The surface this binder covers, on a DUF6879 domain-containing protein from Actinomycetes, is assembled from helices, strands and the loops between them. It offers leucines and aromatic rings to pack against, interspersed with charged side chains and backbone groups available for hydrogen bonding.

Target sequence: MLLTEAELGDLLASFSVSAFRFELRDRYNSTVGAEPYRKWLAGESDDYAWHQSWMQKVSQDTAAGKAWQRVRIVSVPASDYTRYSIEVGRLSVEAGEDIRYLRRDLAKSLGLRPYDAWLLDDSRLVWLHFKDSDDTFTGAELVTDPEIIARHRSWQDLAWKRALPLAEFASKLVS

Starting minibinder, 76 residues: SRLRELLDRLAENEELIFLAFALMPPGFFPPPFDESMTEAQAEAALAELRQLRENFENAEENIRRTRDANGRFDRD

All structures and binding outcomes here come from computation; none has been measured.

The binder presents two helices and a connecting loop. On its first helix, Leu19 lies against target Glu5 and Leu8, and Leu23 against target Leu128 and Phe137. Its loop reaches aromatic target residues such as Trp50, Trp54 and Tyr81. On its second helix, Glu48 hydrogen-bonds to the target's Ser30 to Val32 segment, while Leu52 and Phe56 meet target Phe137. Each variant is built on and compared with the baseline, the best design so far.

## Variant 1

Does Leu19Phe + Phe73His compromise recognition of the target?

Prediction: Yes, recognition is compromised, and the starting design remains the baseline.

Binder Phe19 keeps the leucine's contact with target Glu5 but trades Leu8 for Gly9 and Leu12. Binder His73 only grazes target Arg113, where phenylalanine had no steady partner. Elsewhere, binder Phe29 loses target Trp50 and His51, and binder Glu48 loses its hydrogen bond to target Ser30. The larger ring at 19 may shift the binder, though neither edit is tested alone.

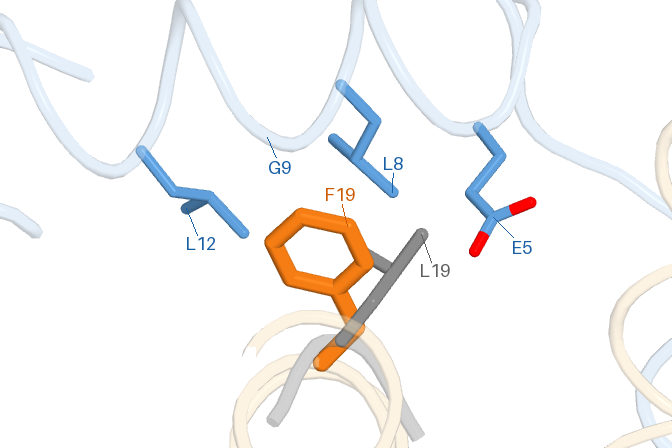
Leu19Phe beside target Glu5, Leu8, Gly9 and Leu12, with the old side chain gray, the new one orange and target residues blue. Throughout, dashed lines are the polar contacts of just the one model drawn; the discussion ignores those that don't recur across predictions.

## Variant 2

With Leu19Lys + Phe56Leu, would the binder hold the target more firmly?

Prediction: No, far less firmly. Both edits are dropped.

In the baseline, binder Leu19 and Phe56 converge on target Glu5 and Leu8, and the ring also reaches target Thr4 and Phe137. The variant cannot be placed reliably, so its contacts are unknown. Adding a charge while shrinking a nearby nonpolar side chain plausibly disrupts this shared patch.

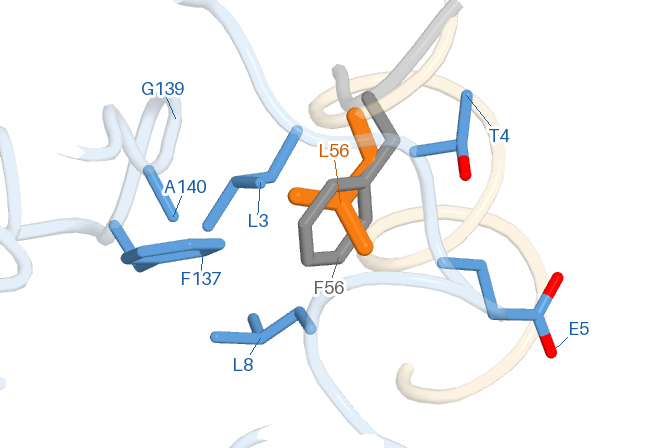
Phe56Leu near target Thr4, Glu5, Leu8 and Phe137.

## Variant 3

Does Leu19Tyr + Phe29Leu make this a weaker binder?

Prediction: Yes, weaker, so the baseline stands.

Binder Leu19, against target Glu5 and Leu8, becomes bulkier and more polar. Binder Phe29 gives up the ring that rests on target Trp50, His51 and Trp54. Either change could be costly, but no trustworthy bound arrangement emerges to show how.

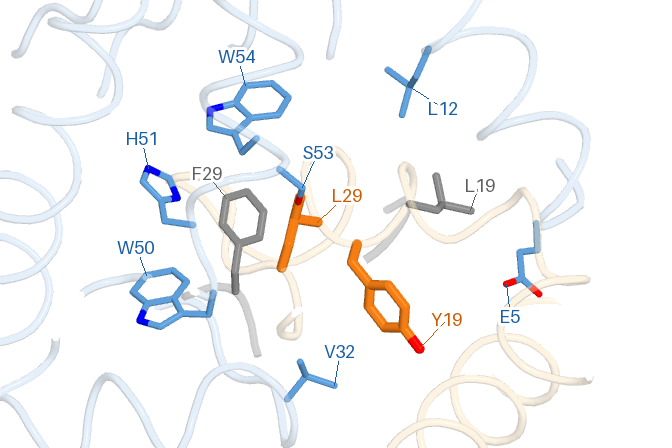
Leu19Tyr + Phe29Leu with target Glu5, Leu12, Trp50, His51 and Trp54.

## Variant 4

Is recognition of the target compromised by Ala22Gly + Pro30Ile?

Prediction: Yes, it suffers, and neither edit is kept.

Binder position 22 retains its backbone hydrogen bond to target Trp118, and position 30 still touches target Val32. Binder Phe28 even gains target Trp50 and Val88, so the contacts do not explain the loss. Flexibility might: glycine tends to destabilize helices, and removing proline frees a loop.

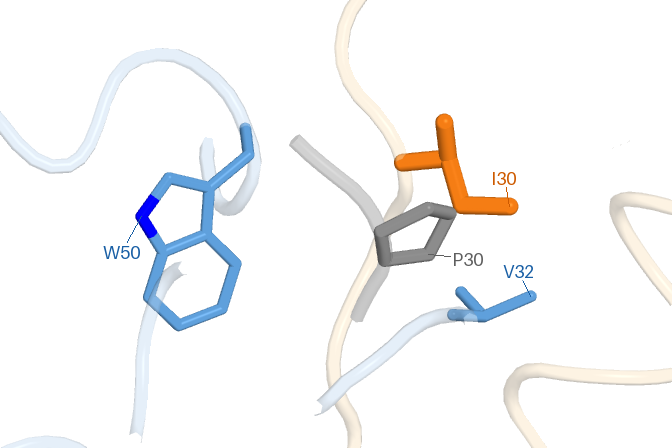
Pro30Ile beside target Val32 and Trp50.

## Variant 5

Would Phe21Arg + Phe29Ala + Glu48Asp give the binder a firmer hold?

Prediction: Yes, a firmer one. All three edits enter the baseline.

Binder Arg21 brushes target Ser53 and Trp54, as phenylalanine did, and now Trp50 too. Binder Ala29 gives up aromatic packing for light contact with target Gly33 and Trp50. The shorter binder Asp48 loses target Ser30 but hydrogen-bonds to Thr31 and the backbone of Val32. These contacts offer no clear reason for the gain, and no single edit can claim it.

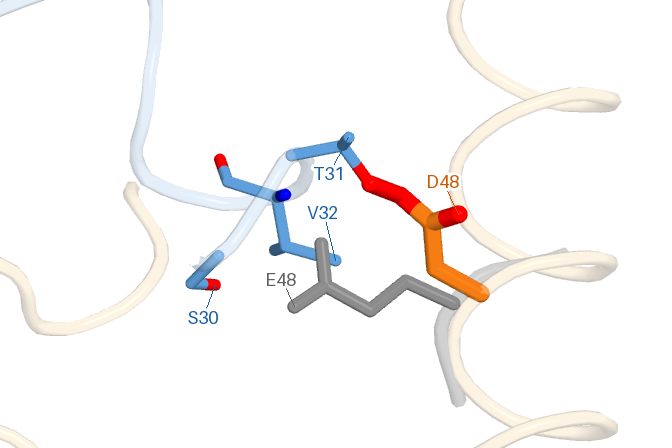
Glu48Asp beside target Ser30, Thr31 and Val32.

## Variant 6

Does Leu23Lys + Arg67Lys weaken binding?

Prediction: Yes, greatly. The baseline remains variant 5.

Binder Leu23 nestles against target Leu128 and Phe137 while its backbone bonds to target Arg21; binder Arg67 merely skims target His129. The variant has no dependable pose. Burying a charge among nonpolar groups is expensive, making Lys23 the likelier cause, although the pair does not isolate it.

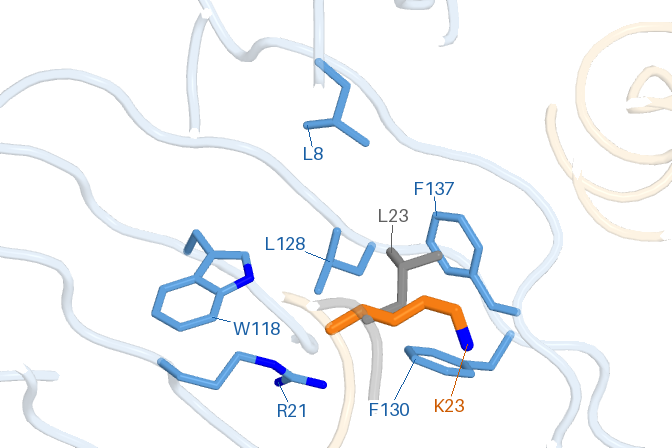
Leu23Lys among target Leu8, Arg21, Leu128, Phe130 and Phe137.

## Variant 7

Does Phe18Gln + Met24Gln + Pro25Arg impair recognition of the target?

Prediction: Yes, recognition is impaired, and the edits are discarded.

Binder Arg25 keeps proline's partners, target Glu23 and Tyr28, and adds a salt bridge to Glu23 and a hydrogen bond to Ser85. However, it also approaches the like charge of target Arg72. Binder Gln18 loses target Lys57, and binder Gln24 makes only glancing contacts where methionine lay on target Tyr28 and Ser30. Lost packing and repulsion may outweigh the new bonds.

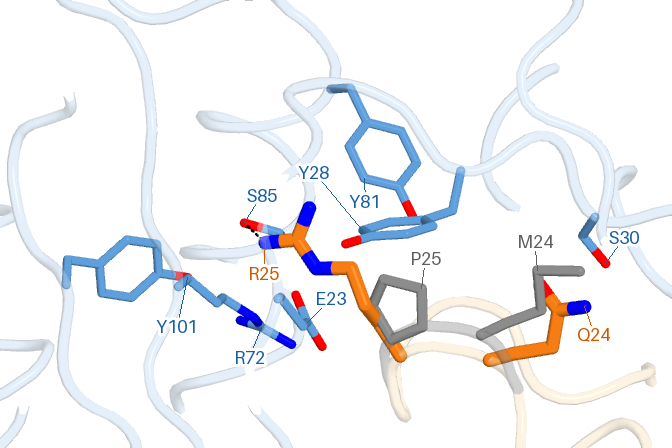
Met24Gln + Pro25Arg with target Glu23, Tyr28, Ser30, Arg72 and Ser85.

## Variant 8

With Asn62Phe, would the binder grip the target more firmly?

Prediction: No, less firmly, so asparagine stays.

On the binder's second helix, Asn62 rests against target Thr138. Phenylalanine keeps that contact and adds target Lys131, so lost packing is not the explanation. A large nonpolar ring may simply be a poor match for these polar neighbors.

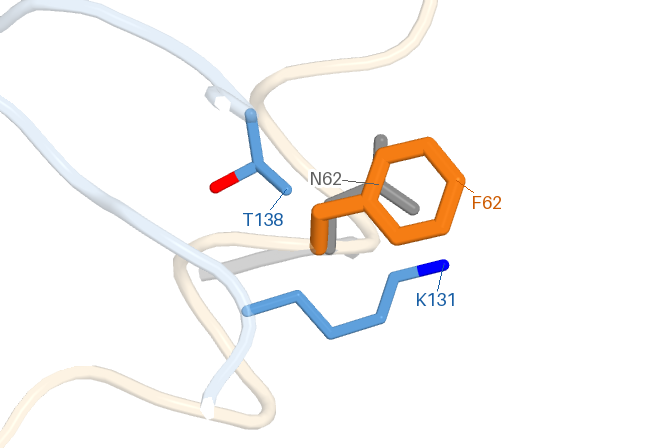
Asn62Phe beside target Lys131 and Thr138.

## Variant 9

Does Leu23Tyr make this a weaker binder?

Prediction: Yes, much weaker. The edit is not carried forward.

Binder Tyr23 preserves leucine's contacts with target Arg21, Leu128 and Phe137 and adds Leu8. Farther away, binder Phe28 loses target Tyr81, and binder Asp48 loses its bond to the backbone of target Val32. These modest changes hardly account for so large a drop. The site may struggle to accommodate tyrosine's bulk or its polar hydroxyl.

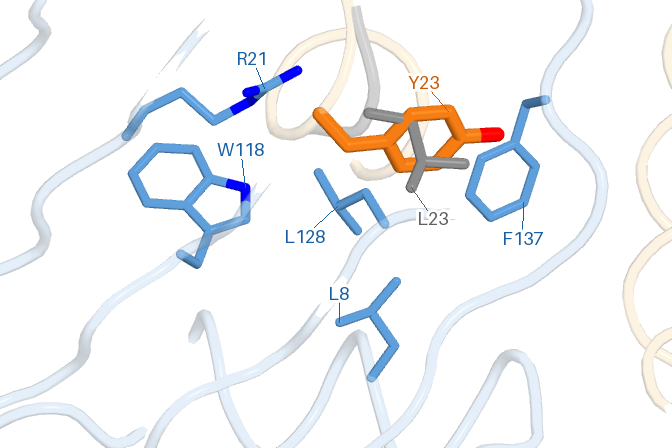
Leu23Tyr among target Leu8, Arg21, Trp118, Leu128 and Phe137.

## Variant 10

Does Leu16Ser + Gly27Gln + Ala45Ile compromise recognition?

Prediction: No, recognition is essentially unaffected, and the baseline is retained.

Binder Ser16 replaces packing against target Glu5 with a hydrogen bond. Two previously marginal binder positions engage: Gln27 meets target Tyr28, Ser30 and Tyr81 and bonds backbone to backbone with Gly33, while Ile45 leans on target Val32. Losses elsewhere, including the bond from binder Ala22 to target Trp118, may cancel these gains.

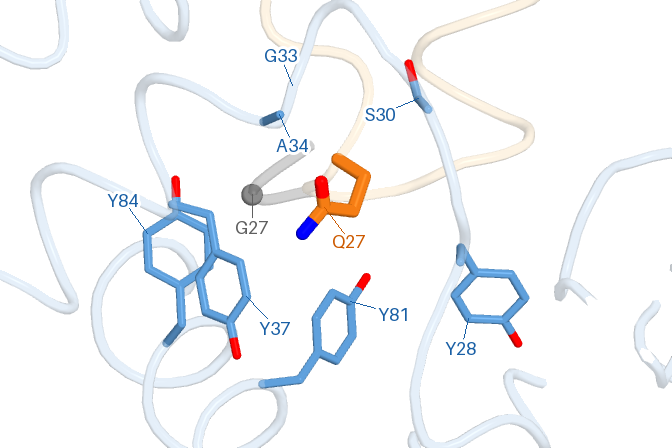
Gly27Gln, with the old binder laid onto the new pose, near target Tyr28, Ser30, Gly33 and Tyr81.

## Variant 11

Would the binder hold on more firmly with Leu52Val + Phe56Tyr?

Prediction: No, far less firmly. Neither edit is adopted.

Binder Leu52 and Phe56 both press on target Phe137 in the baseline. Valine has less reach and suits helices less well, while tyrosine brings a hydroxyl to a largely nonpolar patch. Either could spoil the fit, but the variant's placement is too uncertain to tell.

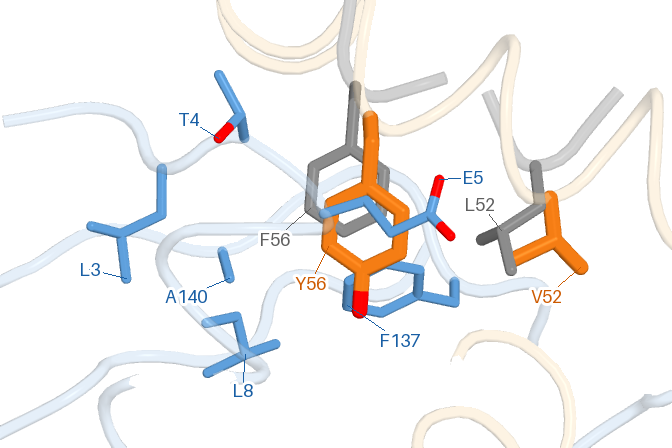
Leu52Val + Phe56Tyr near target Thr4, Glu5, Leu8 and Phe137.

## Variant 12

Is binding weaker with Glu60Pro + Arg67Ser + Arg75Pro?

Prediction: No, it is about the same, and variant 5 continues as the baseline.

Binder Pro60 touches target Leu2 as glutamate did, despite proline's tendency to disturb helices. Replacing the arginines removes only faint contacts with target His129 and Arg113, and binder Asn62 parts from target Thr138. The three original side chains appear to contribute little.

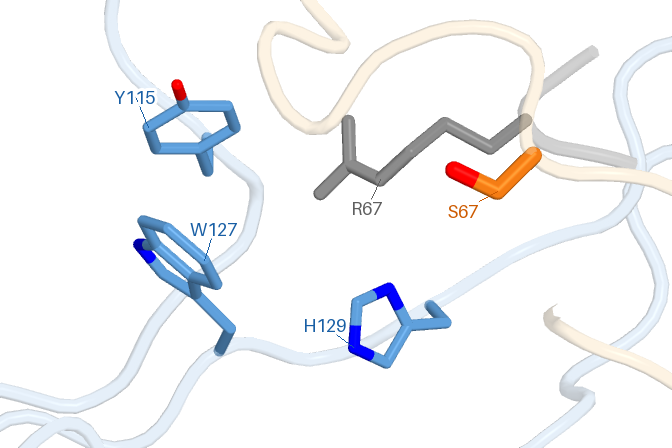
Arg67Ser near target Tyr115, Trp127 and His129.

## Variant 13

Does Leu23Glu + Phe73Arg compromise recognition of the target?

Prediction: Yes, recognition declines, and both edits are left behind.

Binder Glu23 touches target Leu8 but loses leucine's packing against target Leu128 and Phe137, along with the backbone bond to target Arg21. Binder Asp48 also loses its hydrogen bonds to target Thr31 and Val32. Binder position 73 has no stable partner before or after, so suspicion falls on the charge in a nonpolar site.

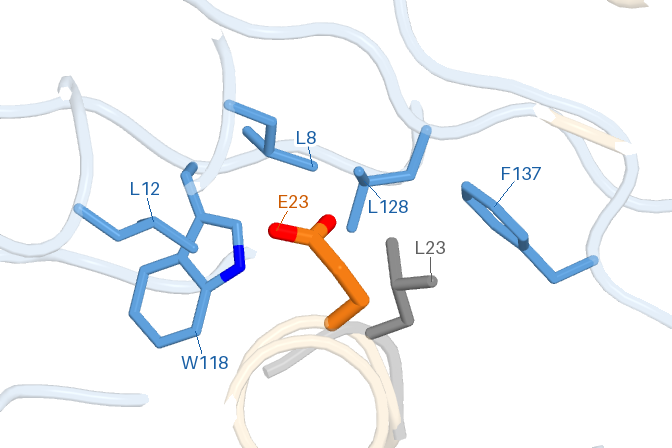
Leu23Glu among target Leu8, Leu12, Trp118, Leu128 and Phe137.

## Variant 14

With Leu23Ile, would the binder hold the target more firmly?

Prediction: Yes, more firmly. Ile23 joins the baseline.

Binder Ile23 keeps target Phe137 and the backbone bond to target Arg21, while exchanging Leu128 for Leu8 and Phe130. Binder Ala22 gains its own backbone bond to that arginine. This lone edit earns the credit: isoleucine matches leucine in size and nonpolar character, so its different branching probably fits the site better.

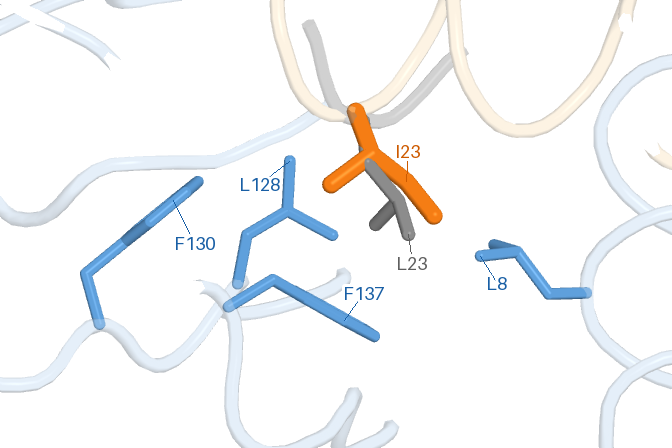
Leu23Ile among target Leu8, Leu128, Phe130 and Phe137.

## Variant 15

Does Leu16Lys + Phe18Tyr + Ala29Gln make this a weaker binder?

Prediction: Yes, far weaker, so variant 14 stays the baseline.

Binder Lys16 still lies against target Glu5, without forming a salt bridge. Binder Tyr18 keeps target Trp54 but loses Lys57. Binder Gln29 retains target Pro36 and Trp50 and adds a backbone bond to Gly33. Among the losses elsewhere, binder Ala22 no longer bonds to target Arg21, and binder Met24 leaves target Tyr28. The first helix may sit less well, though the contacts only partly explain a drop this large.

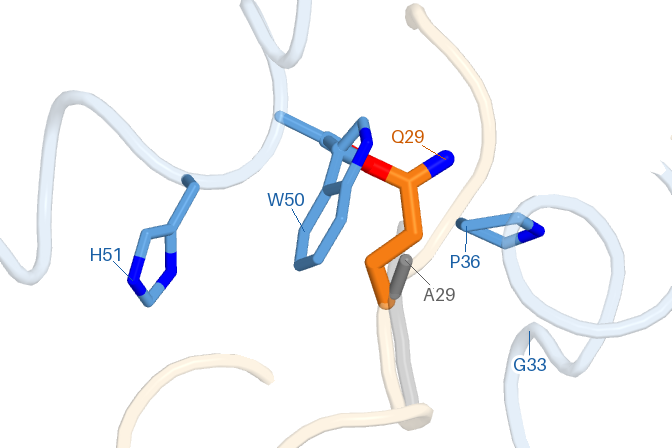
Ala29Gln beside target Gly33, Pro36, Trp50 and His51.

## Variant 16

Does Pro30Leu + Asp48Glu compromise recognition?

Prediction: No, recognition improves, and both edits pass into the baseline.

Binder Leu30 settles against target Val32, whereas the baseline's proline lies on target Trp50. The longer binder Glu48 again hydrogen-bonds to target Ser30 and the backbones of Thr31 and Val32. Its reach may help, but aspartate also belonged to an improved variant, and neither edit is isolated here.

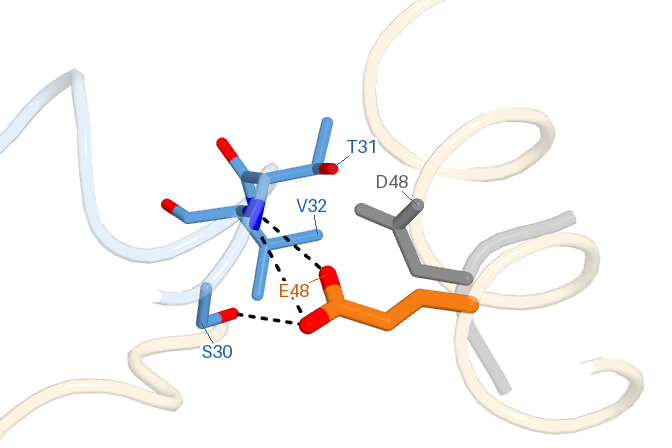
Asp48Glu beside target Ser30, Thr31 and Val32.

## Variant 17

Would Thr66Ser give the binder a firmer hold?

Prediction: No, about as firm as before, and threonine is kept.

Without threonine's methyl group, binder Ser66 has no lasting contact with target Lys131, and binder Asn70 also leaves target Asp132. These contacts late in the second helix seem dispensable.

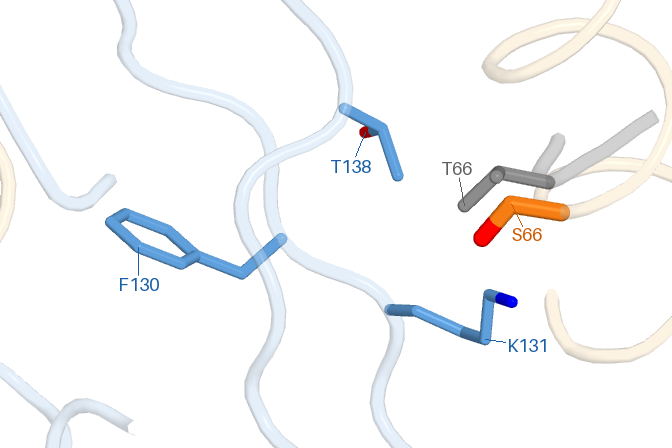
Thr66Ser near target Phe130, Lys131 and Thr138.

## What this target wants

The best design overall is variant 16, predicted to bind far better than the start. It carries Phe21Arg + Leu23Ile + Phe29Ala + Pro30Leu, with position 48 back at glutamate, and its interface is modelled with confidence.

Final sequence: SRLRELLDRLAENEELIFLARAIMPPGFALPPFDESMTEAQAEAALAELRQLRENFENAEENIRRTRDANGRFDRD

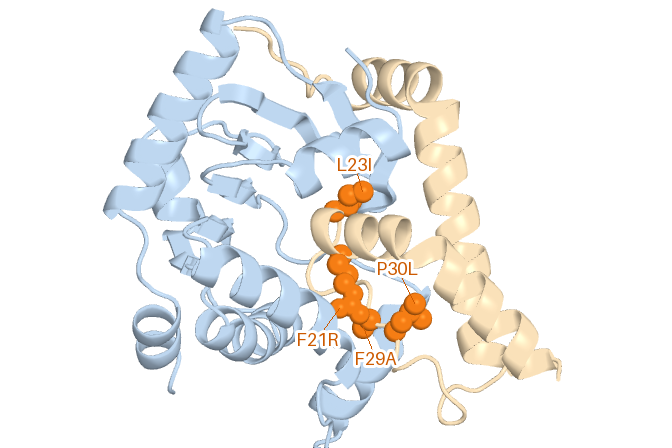
The whole final complex, with the target pale blue, the binder pale orange and side chains that differ from the start as orange spheres.

The predictions most clearly favor a medium-sized, branched, nonpolar side chain at binder position 23, where isoleucine meets target Leu8, Phe130 and Phe137. Tyrosine is strongly disfavored there, and variants carrying either charge fare worse. Around that site, they favor keeping binder Leu19, Leu52 and Phe56, along with Phe18 against target Trp54 and Lys57. Every variant altering these loses ground, although always with several edits at once.

The favored design surrounds this packing with polar contacts. The backbones of binder Ala22 and Ile23 bond to target Arg21, while the binder's own Arg21 bonds to target Ser53 and the backbone of Trp50. An acidic side chain at binder position 48 engages target Ser30 to Val32. Binder Arg53 pairs with target Glu5, and binder Asn55 bonds to the backbone of target Phe137, though neither is varied. In the binder's loop, the preferred combination keeps Pro25, with a small Ala29 and a nonpolar Leu30.

Binder positions 60, 66, 67 and 75 appear more tolerant. The predictions argue against phenylalanine at binder position 62, against charges or hydroxyls in the nonpolar cluster, and against assuming that a side chain is better simply because it touches more of the target.